Interviewer: The target is an NmrA-like domain-containing protein from leotiomyceta: MPSDKDRIFIALYARNGQPKMPGLEDKYHWAIIVGPKIIVPESEGRRFHAREKMTPVDETIKWIWGFEECTTTMDPTQMILARVLIGKIANTKRLESVLRSTPVRAAKPGWNCVEWVKEALQGLNEDGKALGTSVMDWESVRDAAMGYVASKIAQHRFDRKGTFDMLKVATWDLLEGKESIP

The starting minibinder is: MKYSLDEIDKIQKAVAKVFEKVIKEGPNINSPAFKQLQKIYDKLNDFDAEEAKKELEKIGFKF

A model of the two together, with the target as the first chain:
Amino acid sequence: MPSDKDRIFIALYARNGQPKMPGLEDKYHWAIIVGPKIIVPESEGRRFHAREKMTPVDETIKWIWGFEECTTTMDPTQMILARVLIGKIANTKRLESVLRSTPVRAAKPGWNCVEWVKEALQGLNEDGKALGTSVMDWESVRDAAMGYVASKIAQHRFDRKGTFDMLKVATWDLLEGKESIP
Amino acid sequence: MKYSLDEIDKIQKAVAKVFEKVIKEGPNINSPAFKQLQKIYDKLNDFDAEEAKKELEKIGFKF
Repeated sequence: MPSDKDRIFIALYARNGQPKMPGLEDKYHWAIIVGPKIIVPESEGRRFHAREKMTPVDETIKWIWGFEECTTTMDPTQMILARVLIGKIANTKRLESVLRSTPVRAAKPGWNCVEWVKEALQGLNEDGKALGTSVMDWESVRDAAMGYVASKIAQHRFDRKGTFDMLKVATWDLLEGKESIP
Repeated sequence: MKYSLDEIDKIQKAVAKVFEKVIKEGPNINSPAFKQLQKIYDKLNDFDAEEAKKELEKIGFKF
């Protein structure tokens, strides 16, 4: 029987604000998505990420980082730019434990959602048993995700000047080193 | 993605203008303006630019 294992992706979303990281990774919002092997319309997955919430404190507003795990659509109705397939899941409960235990380092200067994903991938790699076939090396994942979104921007995927199926999410398969959905 | 990056940027800049107005007037968590701002940010934080745009249009923004 072929494997029916769920898949783990990096997802990049449109983001407001000036990027501050040397590699400009925080030009986008980064999340981890767990979804089915076969994605069809109305498919659902789960999103794991750190994000800021606008929180009233005294007579001002503070942006407070928190971990969030939620159901999400696999359809492109969100501000999602691309997904990068980085692995097959061997043990879902183990995966969830690693992601849920990845700390939110809100007090660390310059820390953000990208840093959360980086540490989550390191945790999955050190765990060694949650994933089967996978690419967890940060530099490989970072370069693939940043390069892929940059290439899709250059191809006019996101400015109404290109010809793309906007009912699908642009997807790079890092395991096979090729685009699976343009 | 239904919207272009330029359209998403316009929505986000509109939110920034609402945010600046609320801050200038002194944030009050009970005010309708603060509650509206929080609702808009909640939609953007859920990556729902269409719903954020709808909330902005209710207060007079055009896109």

Designer: All structures and outcomes here are computed predictions, with no binding measurements behind them.

Interviewer: Would you expect Ile8Phe with Asn45Gly to loosen the binder's hold?

Designer: Yes, the predicted hold loosens greatly. Originally, Ile8 rests against target Ala14 and Met79, while Asn45 hydrogen-bonds with target Arg51 and Glu52. The variant has no reliable pose. The ring may crowd its site, or glycine may destabilize the second helix.

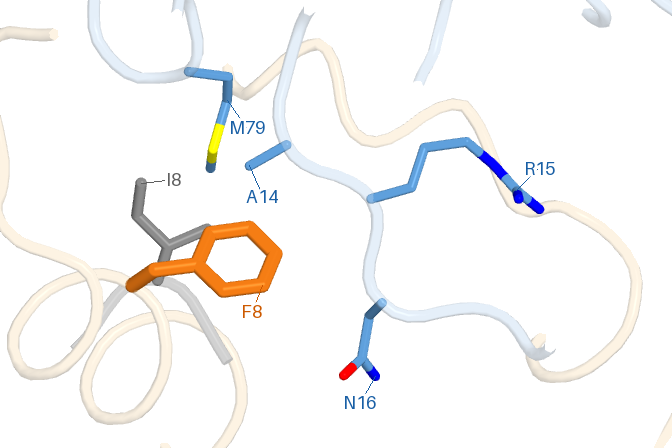
Ile8Phe, with the old side chain gray, the new one orange, and target Ala14, Arg15, Asn16 and Met79 blue. The close-ups each come from a single predicted structure, whose polar contacts are dashed; the description keeps to bonds found in a majority of the models.

Interviewer: How would you classify Asp46Glu with Phe47Gln: enhancing, neutral or detrimental?

Designer: Detrimental to predicted affinity. Asp46 forms a salt bridge with target Arg51, which Glu46 only grazes. Gln47 keeps the ring's contacts with target Tyr13 and Met79 but loses His29, Arg47 and His49. Either loss could matter.

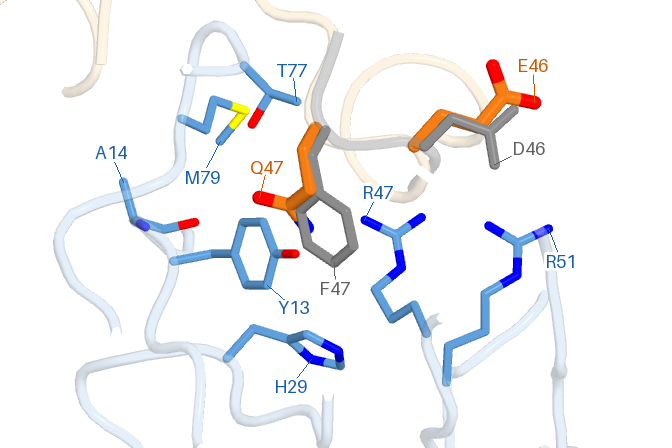
Phe47Gln and Asp46Glu near target Tyr13, His29, Arg47, Arg51 and Met79.

Interviewer: Does combining Leu37Ala, Phe47Gln and Asp48Leu compromise binding relative to the running best?

Designer: Yes, it compromises predicted binding. Alanine nearly gives up Leu37's contact with target Met54, and binder position 48 stays peripheral. Gln47 hydrogen-bonds to target Thr77 and the Met79 backbone, but these bonds may not repay the lost nonpolar contact.

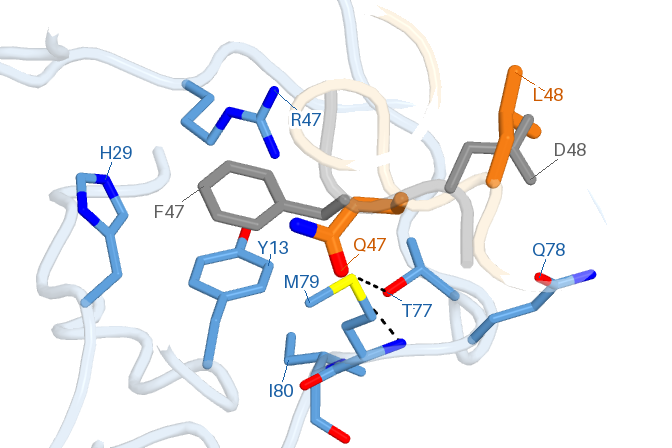
Phe47Gln and Asp48Leu near target Tyr13, Thr77, Gln78 and Met79.

Interviewer: Is binding enhanced by Asp46Leu with Asp48Leu?

Designer: No, predicted binding is sharply diminished, with no dependable placement. Leucine cannot keep Asp46's salt bridge to target Arg51. Asp48 only skims target Gln78 and Met79, so a greasy replacement may be left exposed.

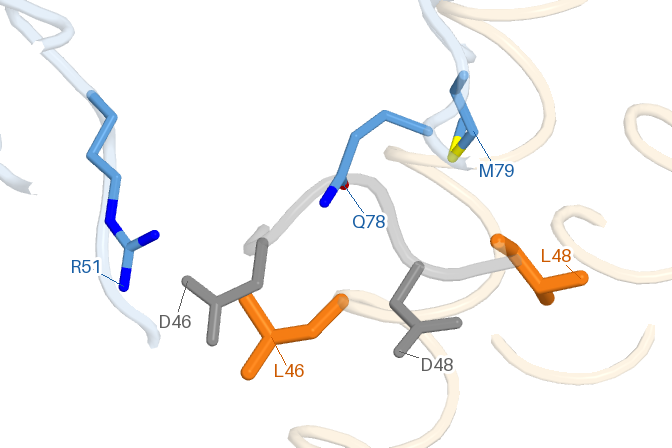
Asp46Leu and Asp48Leu laid onto the earlier pose, beside target Arg51, Gln78 and Met79.

Interviewer: Is the effect of Tyr41Gln on affinity positive, negative or null?

Designer: About null, as computed. Both side chains lie against target Trp63, suggesting this contact needs no ring. The starting design remains the running best.

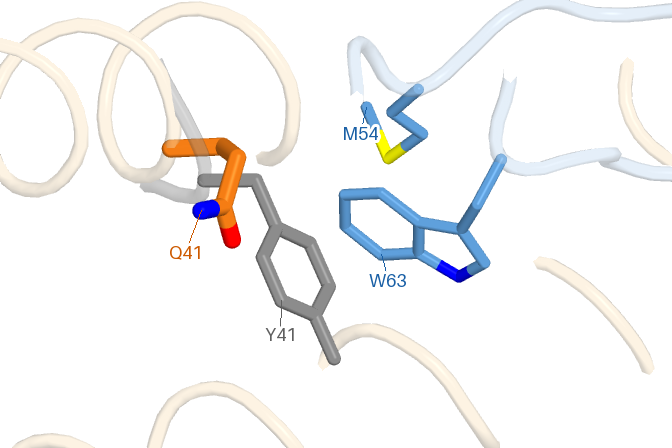
Tyr41Gln beside target Met54 and Trp63.

Interviewer: Would Leu37Gly, Gln38Met and Phe47Ser together loosen the hold?

Designer: Yes, the modelled hold is far looser, and no clear pose emerges. Leu37 and Gln38 originally meet target Met54, while Phe47 sits among target Tyr13, His29 and their neighbours. Lost nonpolar surface and a glycine within a helix are plausible causes.

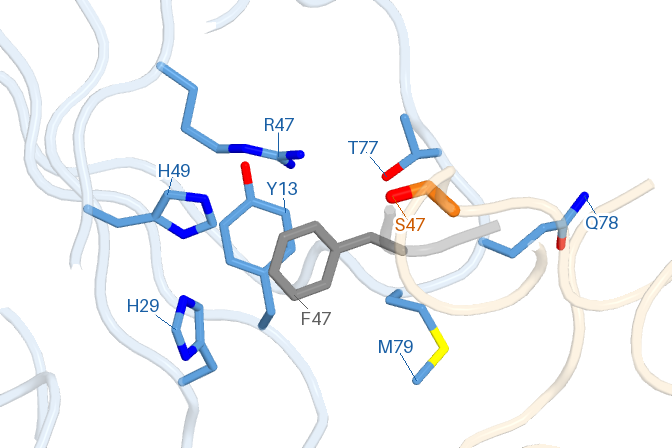
Phe47Ser among target Tyr13, His29, Arg47, His49 and Met79.

Interviewer: Is Glu7Asp with Ala49Leu enhancing, neutral or detrimental?

Designer: Detrimental, by prediction. Asp7 keeps the salt bridge to target Arg160, and Leu49 adds target Gln78 to alanine's contact with Met79. Binder Ile8 loses touch with that methionine, but the contacts don't clearly explain the decline.

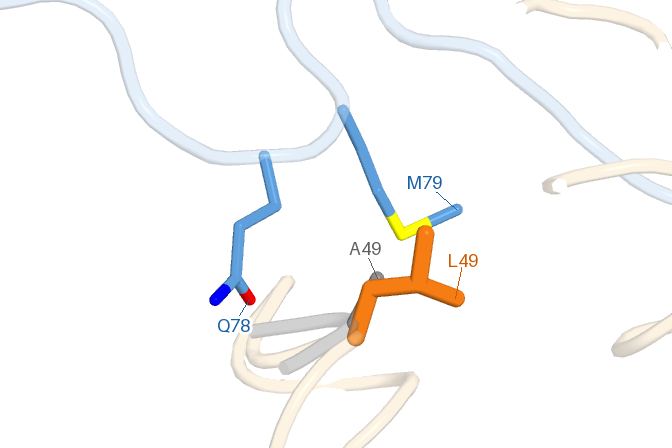
Ala49Leu beside target Gln78 and Met79.

Interviewer: Does Lys2Arg with Phe47Gly compromise binding?

Designer: No, it's a predicted improvement and becomes the running best. Arg2 keeps lysine's backbone hydrogen bond to target Arg160, bonds to the backbone of target Thr77 and Ile80, and reaches Met166. Gly47 trades the ring's contacts for a backbone-to-backbone hydrogen bond with target Gln78. Glycine's flexibility may let the loop settle differently, though neither mutation can take sole credit.

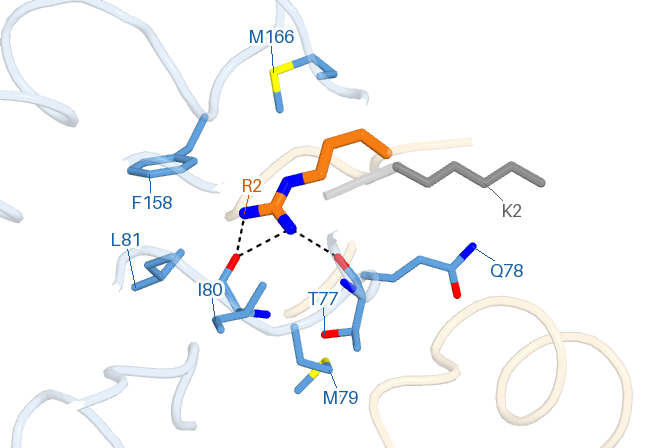
Lys2Arg near target Thr77, Ile80, Phe158 and Met166.

Interviewer: Is binding enhanced by adding Tyr3Asp?

Designer: No, predicted binding is greatly diminished, and the pose becomes uncertain. Tyr3 leans on target Gln78, and a short, charged aspartate probably cannot replace that broad surface.

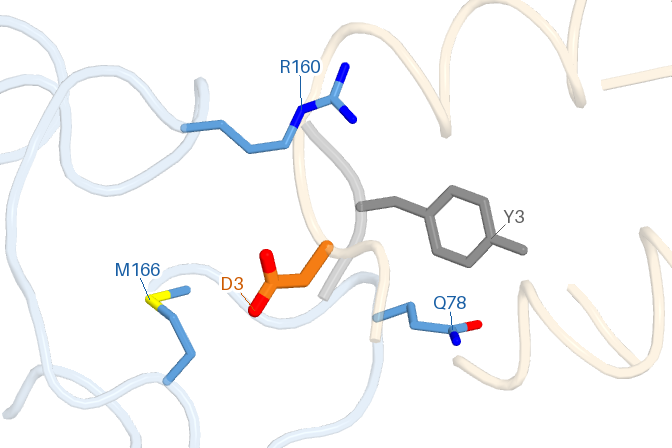
Tyr3Asp near target Gln78, Arg160 and Met166.

Interviewer: Is the effect of Pro27Ser with Asp48Leu positive, negative or null?

Designer: Strongly negative for computed affinity, with no trustworthy pose. Pro27 nestles against target Thr60 and Ile61, and serine may slacken that binder loop. Asp48 only brushes target Gln78, yet every variant so far with leucine there fares worse, so either mutation could be responsible.

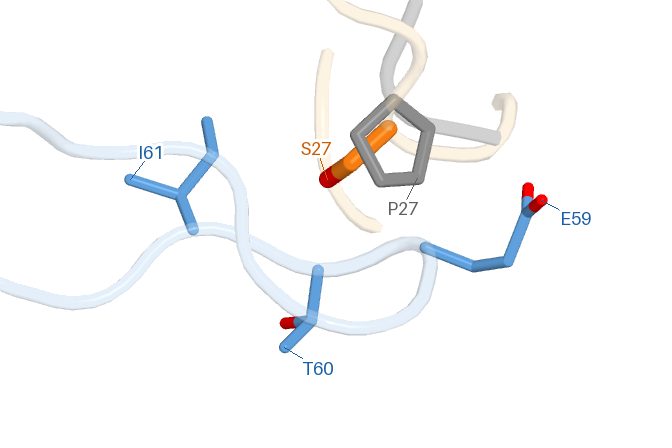
Pro27Ser beside target Glu59, Thr60 and Ile61.

Interviewer: Would you expect Leu5Lys, Phe34Ser and Asp46Glu to loosen the hold?

Designer: Yes, severely, in a prediction that finds no convincing placement. Leu5 lies against target Ile153 and Phe158, and Phe34 against target Met54 and Ile61. Charged or polar replacements probably suit these nonpolar patches poorly. Asp46 hardly meets the target in the running best.

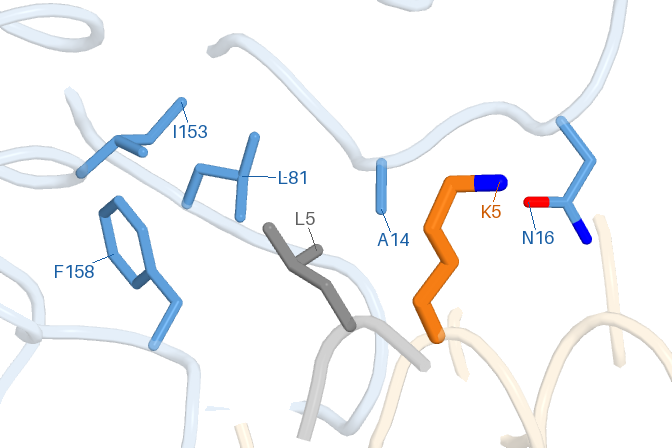
Leu5Lys near target Leu81, Ile153 and Phe158.

Interviewer: How would you classify Arg2Phe?

Designer: Enhancing for predicted affinity, and it carries forward. Phenylalanine gives up arginine's hydrogen bonds to target Thr77 and Ile80, keeps the backbone bond to Arg160, and fits against target Phe158, Arg160 and Met166. As the only mutation, it suggests this site rewards an aromatic surface more than those polar bonds.

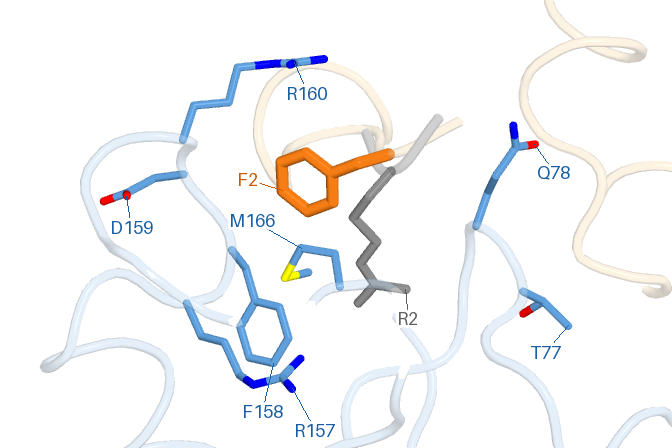
Arg2Phe among target Thr77, Phe158, Arg160 and Met166.

Interviewer: Does Ile23Val compromise binding relative to the running best?

Designer: No, predicted binding roughly matches it. Both branched side chains touch target Ile61, so the extra carbon seems to matter little. Ile23 stays.

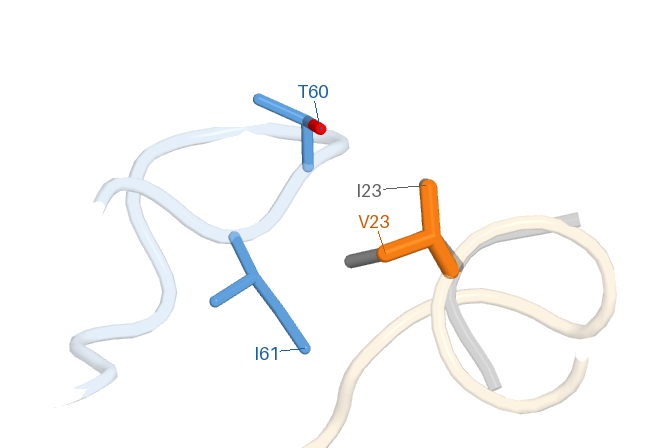
Ile23Val beside target Thr60 and Ile61.

Interviewer: Is binding enhanced by Tyr3Phe, Ser4Thr and Lys13Thr together?

Designer: Yes, predicted binding is enhanced, making this the running best. Phe3 preserves tyrosine's contact with target Gln78. Thr4 adds target Arg160 to serine's contact with Asp159. Thr13 hydrogen-bonds to target Asn16, which lysine scarcely meets. The added contacts may help, but no variant separates the contributions.

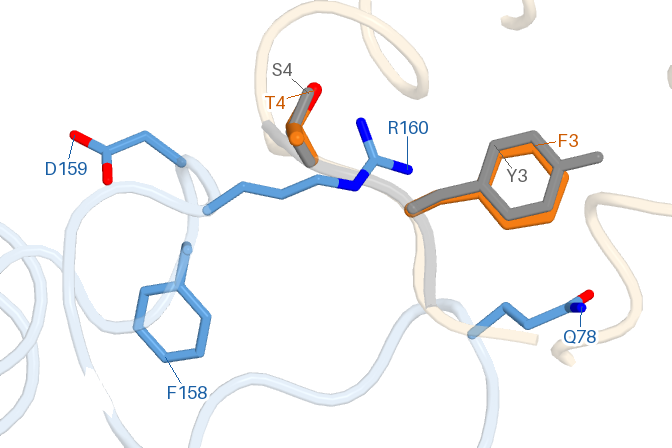
Ser4Thr and Tyr3Phe near target Gln78, Phe158, Asp159 and Arg160.

Interviewer: Is the effect of Ile8Ala with Leu44Val positive, negative or null?

Designer: Strongly negative for predicted affinity, leaving the pose unresolved. Ile8 and Leu44 both contact target Met79, and Ile8 also meets target Ala14. Shortening both may leave a gap around the methionine.

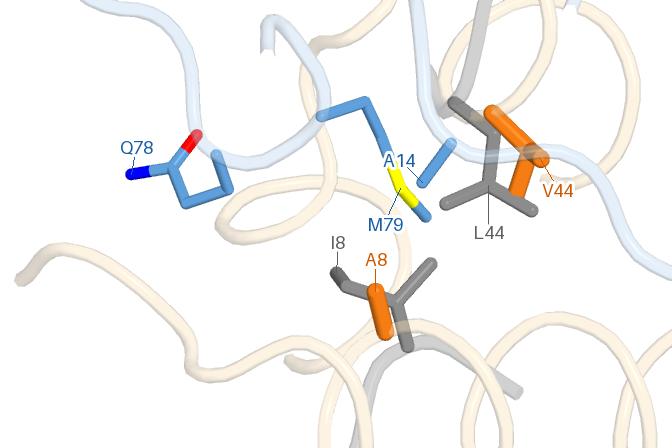
Ile8Ala and Leu44Val near target Ala14, Gln78 and Met79.

Interviewer: Which design is best overall?

Designer: The one carrying Lys2Phe, Tyr3Phe, Ser4Thr, Lys13Thr and Phe47Gly relative to the start. It is predicted to bind far better, with a confidently modelled interface: MFFTLDEIDKIQTAVAKVFEKVIKEGPNINSPAFKQLQKIYDKLNDGDAEEAKKELEKIGFKF

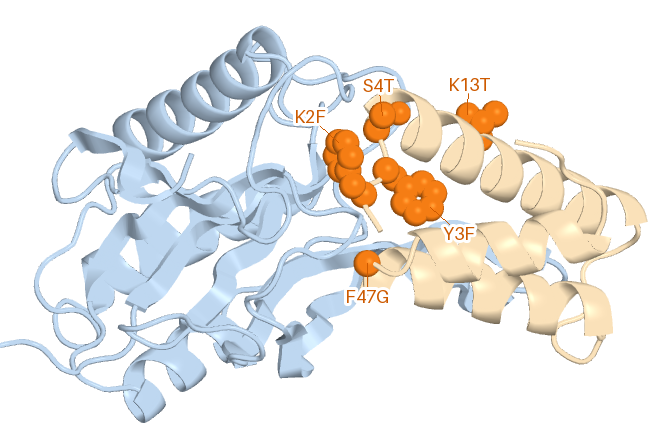
The final complex, with the target pale blue, the binder pale orange and side chains that differ from the start as orange spheres.

Interviewer: What does this target want from a binder?

Designer: The predictions favor an aromatic ring at binder position 2, against target Phe158, Arg160 and Met166, and another at position 3, against target Gln78. Threonines at binder positions 4 and 13 and glycine at 47 belong to favored combinations, though their individual worth is uncertain.

The favored interface also keeps its nonpolar anchors: binder Leu5 against target Ile153 and Phe158, binder Ile8 and Leu44 around target Met79, and binder Phe19, Pro27, Phe34 and Leu37 over the patch around target Met54 and Ile61. Binder Glu7 and Asp42 supply negative charges for target Arg160 and Arg51, respectively.

Valine at binder position 23 and glutamine at 41 appear tolerated. The predictions argue against aspartate at 3 and, less certainly because the mutations come in groups, against leucine at 48, resizing Ile8, or making the nonpolar anchors smaller or polar.